Reshaping a minibinder for an HU family DNA-binding protein

The starting design is a 63-residue minibinder with three helices, modelled against an HU family DNA-binding protein from Neomegalonema sp.

The target sequence, which may be one domain of the protein: MTRLTKLTLIAQVAEATGFHKDQVDAVLDEALAAIVETTGAGHEVSIKGFGAFERRSRGSRAGRNPQTGEAIEIRASSTLAFRASPALREEG

The starting design: SEKKMKKLFKRLWKLLEKAEKQGDEEMAKYIAAIALITSAMAESGNPNAEKVAEKVIEEIEKQ

Co-folded model of the target and the binder:
């Protein structure tokens, strides 16, 4: 089971660009932060030539804390909803 | 070039769809972050955009 990890990603980008891994790490963190902050604020992230995405939240639901019996909201589950740019679909 | 970058983005998109189908949101976020970075690089005229996209795609496809 092979996964792209943050370390593997940093290594590949640094190799491709000649940038230091610290620079790549910083850029990657900024990109991830921008995605999280923008979608968390309820806004769409649009990537020219690629697509757009937003976080779609499921409404929180009533549940119970099994330790306290306290009524709790089952954590609002959220997923990234993606749609392709029209440019990507031209060959399909 | 812009034409090559479009082809690379198509490949990235396919990988993102695969990650979503597999429920691998972490990989999907990493792919989205790379698309964001490389799109910004391409808009700035940075020739490394294509190289970055290619290397990342190759690493993912090694699975």
């Amino acid at each position: 089971m092979t996964r792209l990890t943050k370390l593997t990603l940093i290594a590949q980008v640094a190799e491709a660009t000649g940038f230091h891994k610290d620079q790549v790490d910083a850029v990657l963190d900024e990109a991830l932060a921008a995605i999280v902050e923008t979608t968390g604020a309820g806004h769409e992230v649009s990537i020219k030539g690629f697509g757009a995405f937003e976080r779609r939240s499921r409404g929180s639901r009533a549940g119970r804390n099994p330790q306290t019996g306290e009524a709790i909201e089952i954590r609002a589950s959220s997923t990234l909803a993606f749609r392709a740019s029209p440019a990507l679909r031209e060959e399909g | 070039s812009e034409k090559k970058m479009k082809k690379l983005f198509k490949r990235l998109w396919k990988l993102l769809e695969k990650a979503e189908k597999q429920g691998d949101e972490e990989m999907a976020k990493y792919i989205a972050a790379i698309a964001l970075i490389t799109s910004a690089m391409a808009e700035s005229g940075n020739p490394n955009a294509e190289k970055v996209a290619e290397k990342v795609i190759e690493e993912i496809e090694k699975q």

Helix 1 of the binder lays F9, L12, W13 and L16 over a hydrophobic patch around target F50 and F82. Helix 2 runs through the middle of the site, meeting target L9, L32 and I47, while helix 3 follows the target from L4 to T17. All structures and outcomes here are computed predictions, and none has been confirmed by experiment. Each round makes substitutions in the running best, which is replaced only when a variant is predicted to bind better.

The first round pairs L16F with E59K. Binder L16 rests against target F50 and F82, and binder E59 lies along target L4, T8 and Q12. Predicted binding is sharply reduced, and the variant cannot be placed on the target with confidence. Crowding by the larger ring or the reversal of charge could be responsible, but their effects cannot be separated.

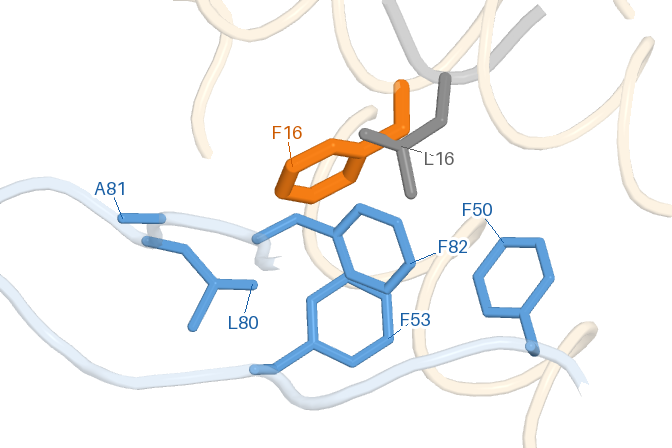
L16F is shown near target F50, F53 and F82, with the old side chain in gray, the new one in orange and target residues in blue. Throughout, dashed lines are the polar contacts of just the one model drawn; the description keeps to bonds found in a majority of the models.

Round 2 makes K55S in helix 3, where the lysine forms a salt bridge with target E15 and touches target A16. Predicted binding is essentially unchanged. The serine hydrogen-bonds to target Q12, which may offset the lost ion pair.

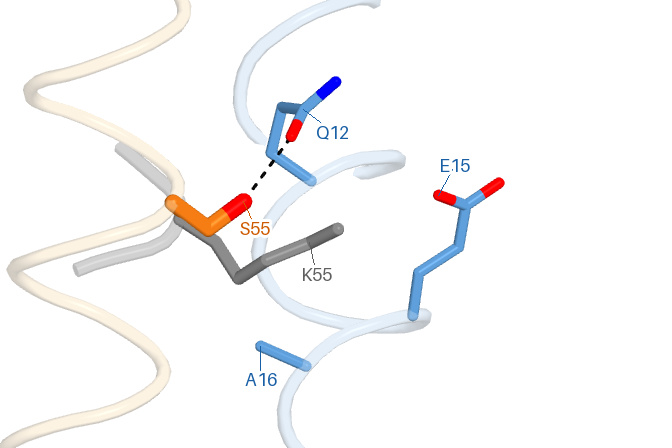
K55S is shown beside target Q12, E15 and A16.

Round 3 combines F9A and E43R. The phenylalanine covers target G49 and F50, and the glutamate leans on target K48. Predicted affinity decreases steeply, with no reliable model of the complex. Alanine gives up a broad hydrophobic surface and arginine brings positive charge toward a lysine, so either could contribute.

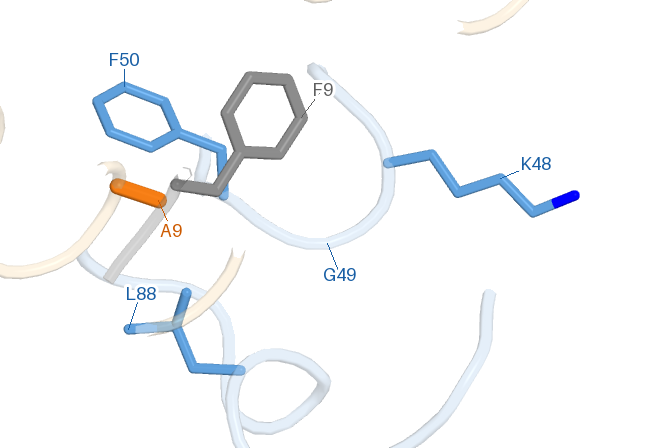
F9A is shown with target K48, G49, F50 and L88.

In round 4, K51W replaces a helix 3 lysine that touches target A16. The variant is predicted to bind worse. Tryptophan reaches the same alanine, but binder N48 loses target T17 and binder K55 loses target A16, suggesting that the bulky ring displaces its neighbours.

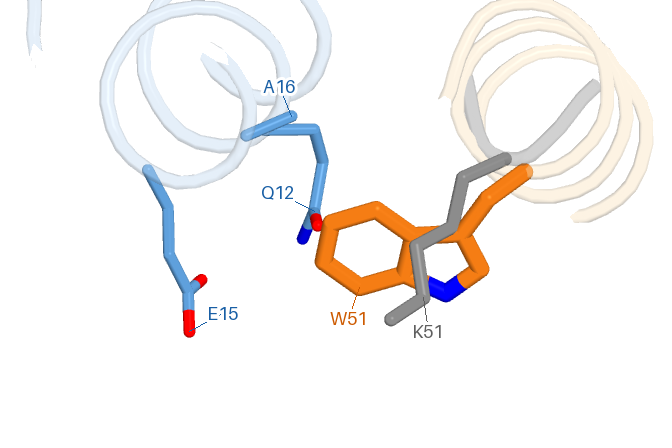
K51W is shown near target Q12, E15 and A16, with the old binder laid onto the new pose.

Next comes K29R, at a helix 2 position resting on target L80. Predicted affinity stays about level. Arginine keeps that contact, as might be expected of another long, positively charged side chain.

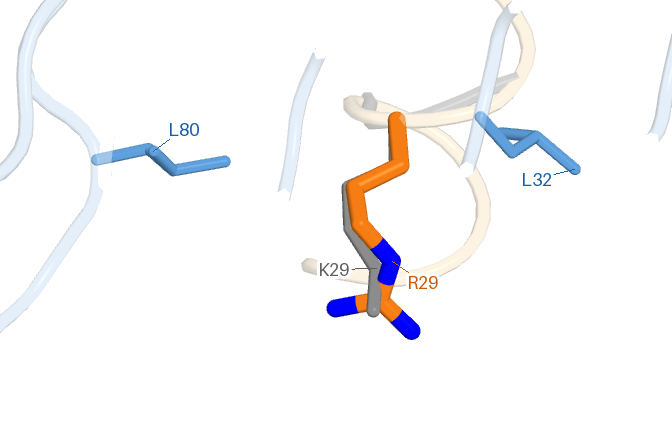
K29R is shown with target L32 and L80.

Round 6 tries I34L, where the isoleucine meets target L9. Predicted binding is effectively unchanged. Leucine meets the same residue, so either shape appears to fit. Elsewhere the binder picks up contacts with target M1 and drops others, including a salt bridge to target E91.

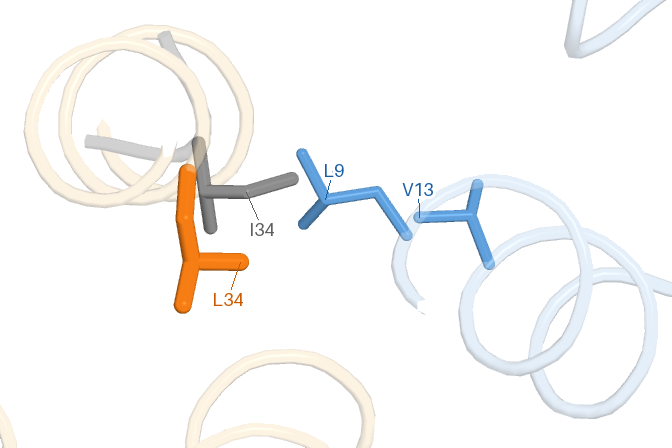
I34L is shown next to target L9 and V13.

Round 7 makes Q63S at the binder's last residue, which lies against target T2. The variant is predicted to bind about as well as the running best. Serine only grazes the threonine, implying that this terminal contact contributes little.

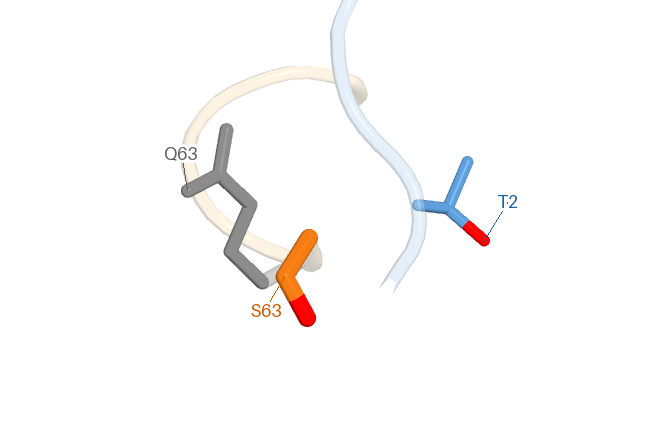
Q63S is shown beside target T2.

In round 8, E26D shortens a helix 2 glutamate that just brushes target R3. Predicted affinity holds roughly steady. Aspartate has no persistent partner on the target, and there was probably little to lose.

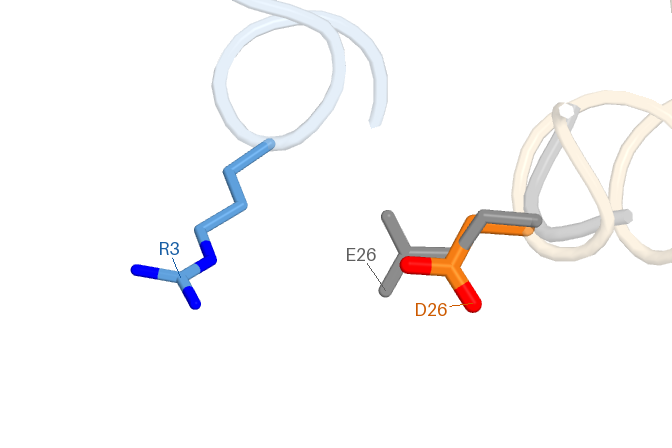
E26D is shown near target R3.

Round 9 introduces W13Y in helix 1, where tryptophan spans target F50, F82, R83, A84 and L88. Predicted binding is improved, and this variant replaces the starting design as the running best. Tyrosine retains target F82, A84 and L88. Binder L16 now reaches target F53 and binder A32 reaches target I35, although binder E20 and K29 lose contacts. The smaller aromatic ring may let the surrounding hydrophobic surfaces settle together, so a residue can touch less and still suit the interface better.

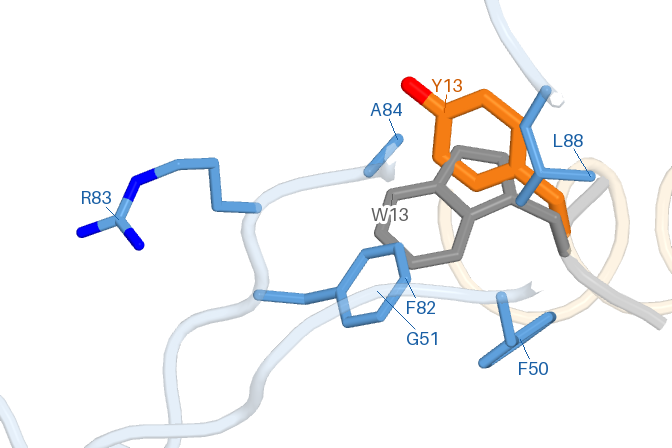
W13Y is shown among target F50, F82, R83, A84 and L88.

Round 10 makes F9R, exchanging the ring that lies over target G49 and F50. Predicted affinity decreases. Arginine keeps only target F50, and binder A35 and E43 part from target I47 and K48 respectively. A flexible, charged side chain seems a poor substitute for a flat hydrophobic one here, a reading that also fits the round containing F9A.

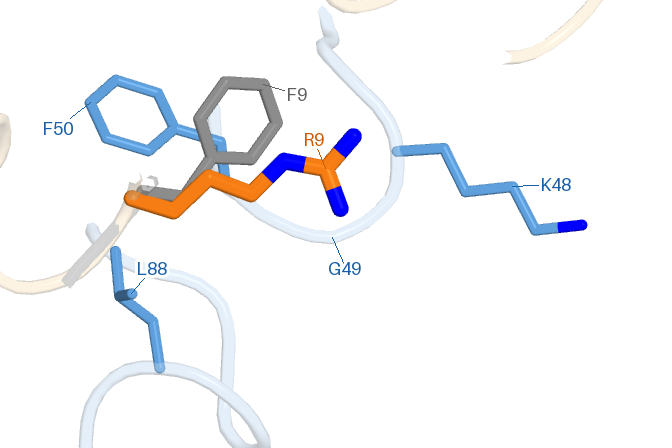
F9R is shown with target K48, G49, F50 and L88.

Round 11 joins A32D to E43R. Binder A32 is tucked against target I35 and F53, while binder E43 adjoins target K48. The variant is predicted to bind far worse, and no dependable arrangement of the two proteins emerges. Burying a carboxylate among hydrophobic residues is usually costly. However, E43R also figures in the steep drop of round 3 and is never tried alone, so the blame remains open.

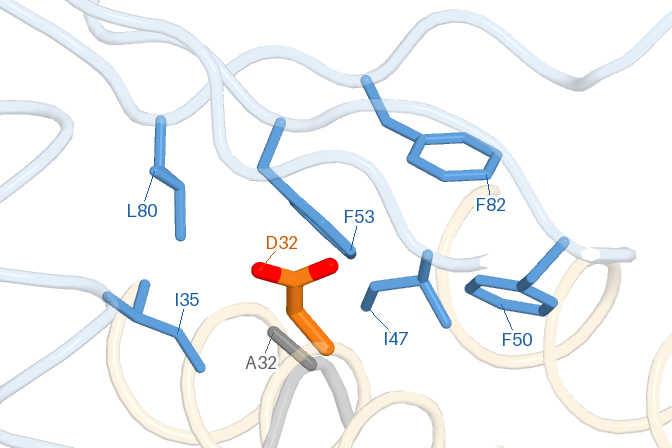
A32D is shown near target I35, I47, F50 and F53, with the variant laid onto the earlier design's pose.

Round 12 brings E25R and E43D. In the running best, binder E25 forms a salt bridge with target R55 and both touches target L80 and hydrogen-bonds to its backbone. Binder E43 still meets target K48. Predicted binding is reduced. The new arginine finds no lasting contact, whereas the aspartate forms a salt bridge with target K48. Losing the interactions of E25 is the likelier cause, though the pairing prevents a firm assignment.

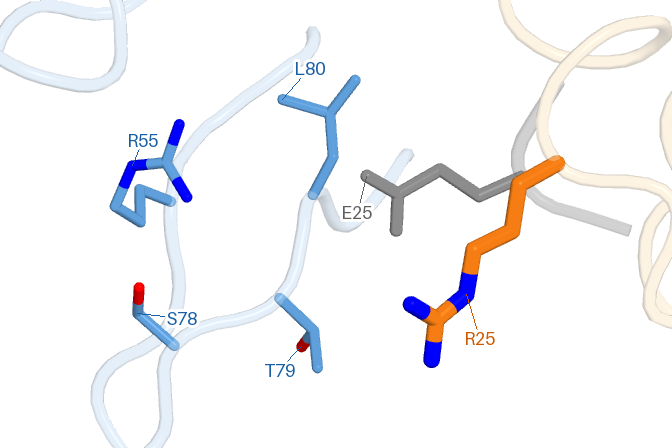
E25R is shown with target R55, S78, T79 and L80.

In round 13, A35V enlarges a helix 2 alanine facing target I47 and F50. Predicted affinity decreases. Valine touches the same residues, but binder S39 loses its hydrogen bond to the backbone of target K48, and binder F9 loses target G49. The added bulk probably props the binder away from this target loop.

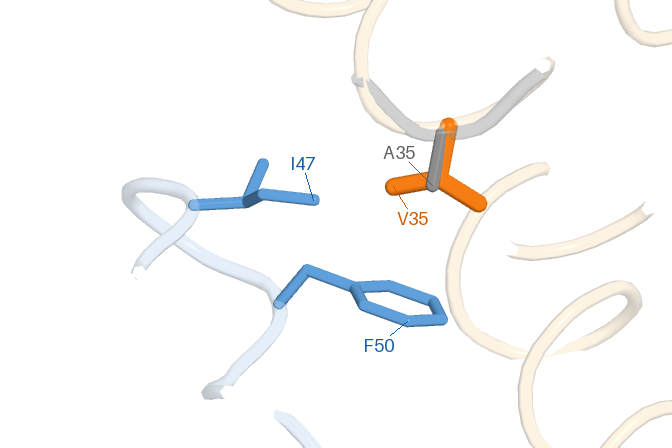
A35V is shown against target I47 and F50.

Round 14 pairs E26R with N48L. Binder E26 now has no stable target contact, and binder N48 rests on target T17. The variant is predicted to bind better, so both substitutions join W13Y in the running best. Arginine hydrogen-bonds to the backbone of target L4, despite sitting close to the like charge of target R3. Leucine stays on target T17 and offers it a less polar surface. The hydrogen bond, the hydrophobic contact or both could explain the gain.

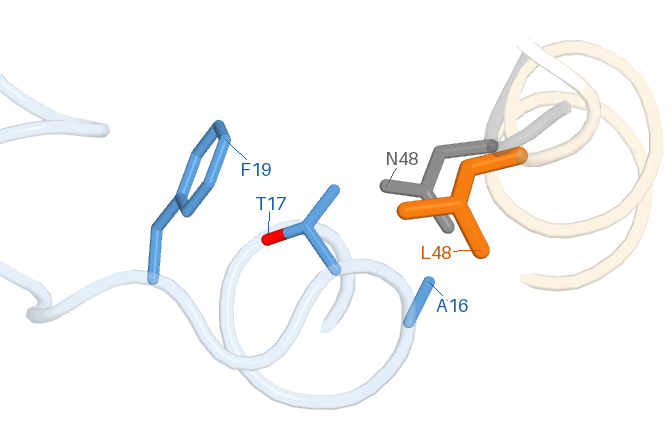
N48L is shown beside target A16, T17 and F19.

Round 15 makes E59F, at a glutamate that currently touches target L4 and Q12. Predicted affinity increases, and the substitution is carried forward. Phenylalanine keeps those partners and adds target T8, while binder L48 reaches target F19 and binder I37 reaches target L28. The ring plausibly covers the nonpolar parts of this surface better than a charged group does, helping to seat helix 3.

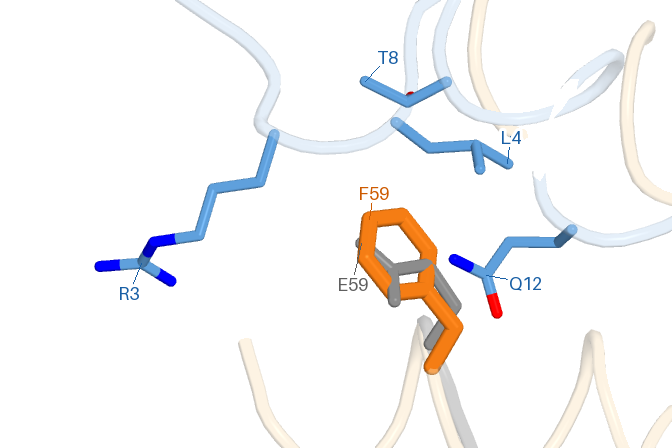
E59F is shown with target R3, L4, T8 and Q12.

In round 16, K6R changes a binder lysine that forms a salt bridge with target E90. Predicted binding is about the same. Arginine only skims target A87, E90 and G92, which suggests that the ion pair at this edge is dispensable.

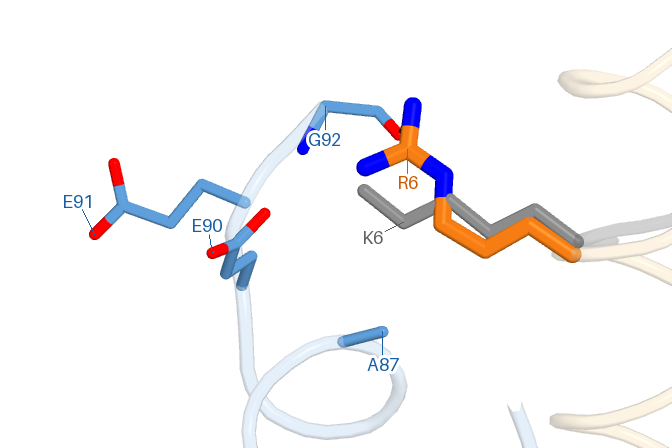
K6R is shown near target A87, E90, E91 and G92.

Round 17 combines K10R and L36M. The lysine touches target L88 and hydrogen-bonds to the backbone of target E90, and the leucine meets target A31 and I47. Predicted binding is practically unchanged, so neither is kept. Arginine adds a hydrogen bond to the backbone of target L88, and methionine extends to target A34 and I35, while binder K51 loses target A16. The contacts do not explain why these additions bring no gain.

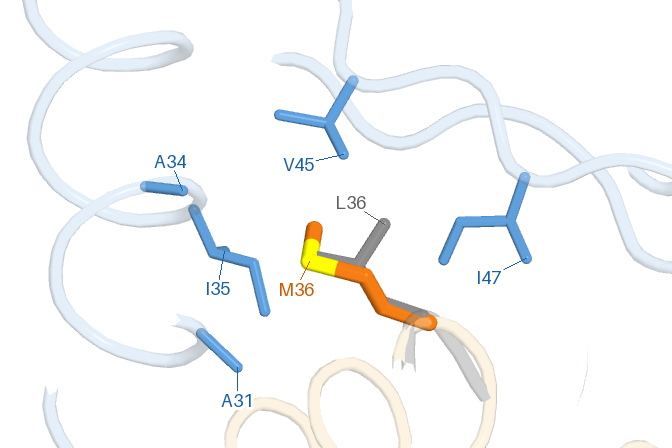
L36M is shown among target A31, A34, I35 and I47.

The best design overall carries W13Y, E26R, N48L and E59F. It is predicted to bind far better than the starting design, and its interface is modelled with confidence.

Its sequence: SEKKMKKLFKRLYKLLEKAEKQGDERMAKYIAAIALITSAMAESGNPLAEKVAEKVIEFIEKQ

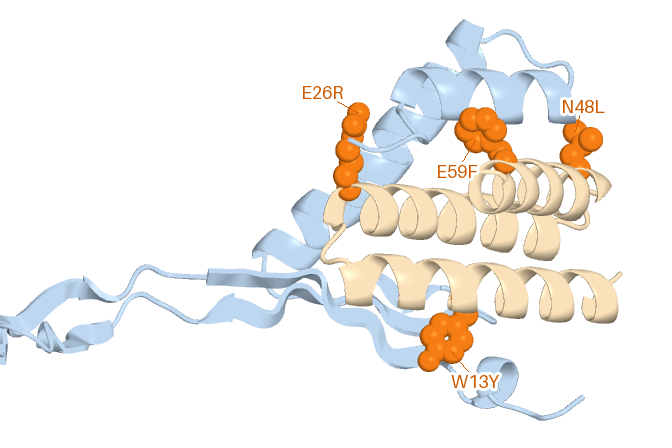
The whole final complex is shown with the target in pale blue, the binder in pale orange and the side chains that differ from the start as orange spheres.

For this target, the predictions favor a broad hydrophobic face with closely matched side-chain sizes. On binder helix 1, that means an aromatic F9 and leucines at 12 and 16 over target F50, with tyrosine preferred to tryptophan at 13. On helix 2, binder Y30, I34, L36 and I37 supply the larger contacts, while alanines at 32 and 35 allow a close approach. On helix 3, phenylalanine is favored at 59, against target L4, T8 and Q12. Leucine at 48 and arginine at 26 are supported only as a pair.

The predictions also favor keeping binder E25 opposite target R55, and binder S39 and an acidic residue at 43 beside target K48, though no substitution tests these alone. They argue against arginine at 9, added bulk at 35 and tryptophan at 51, and less directly against a charge at 32 or charge reversals at 25, 43 and 59. The salt bridges from binder positions 6 and 55 appear optional, and the modest changes tried at 29, 34 and 63 leave predicted affinity about where it was.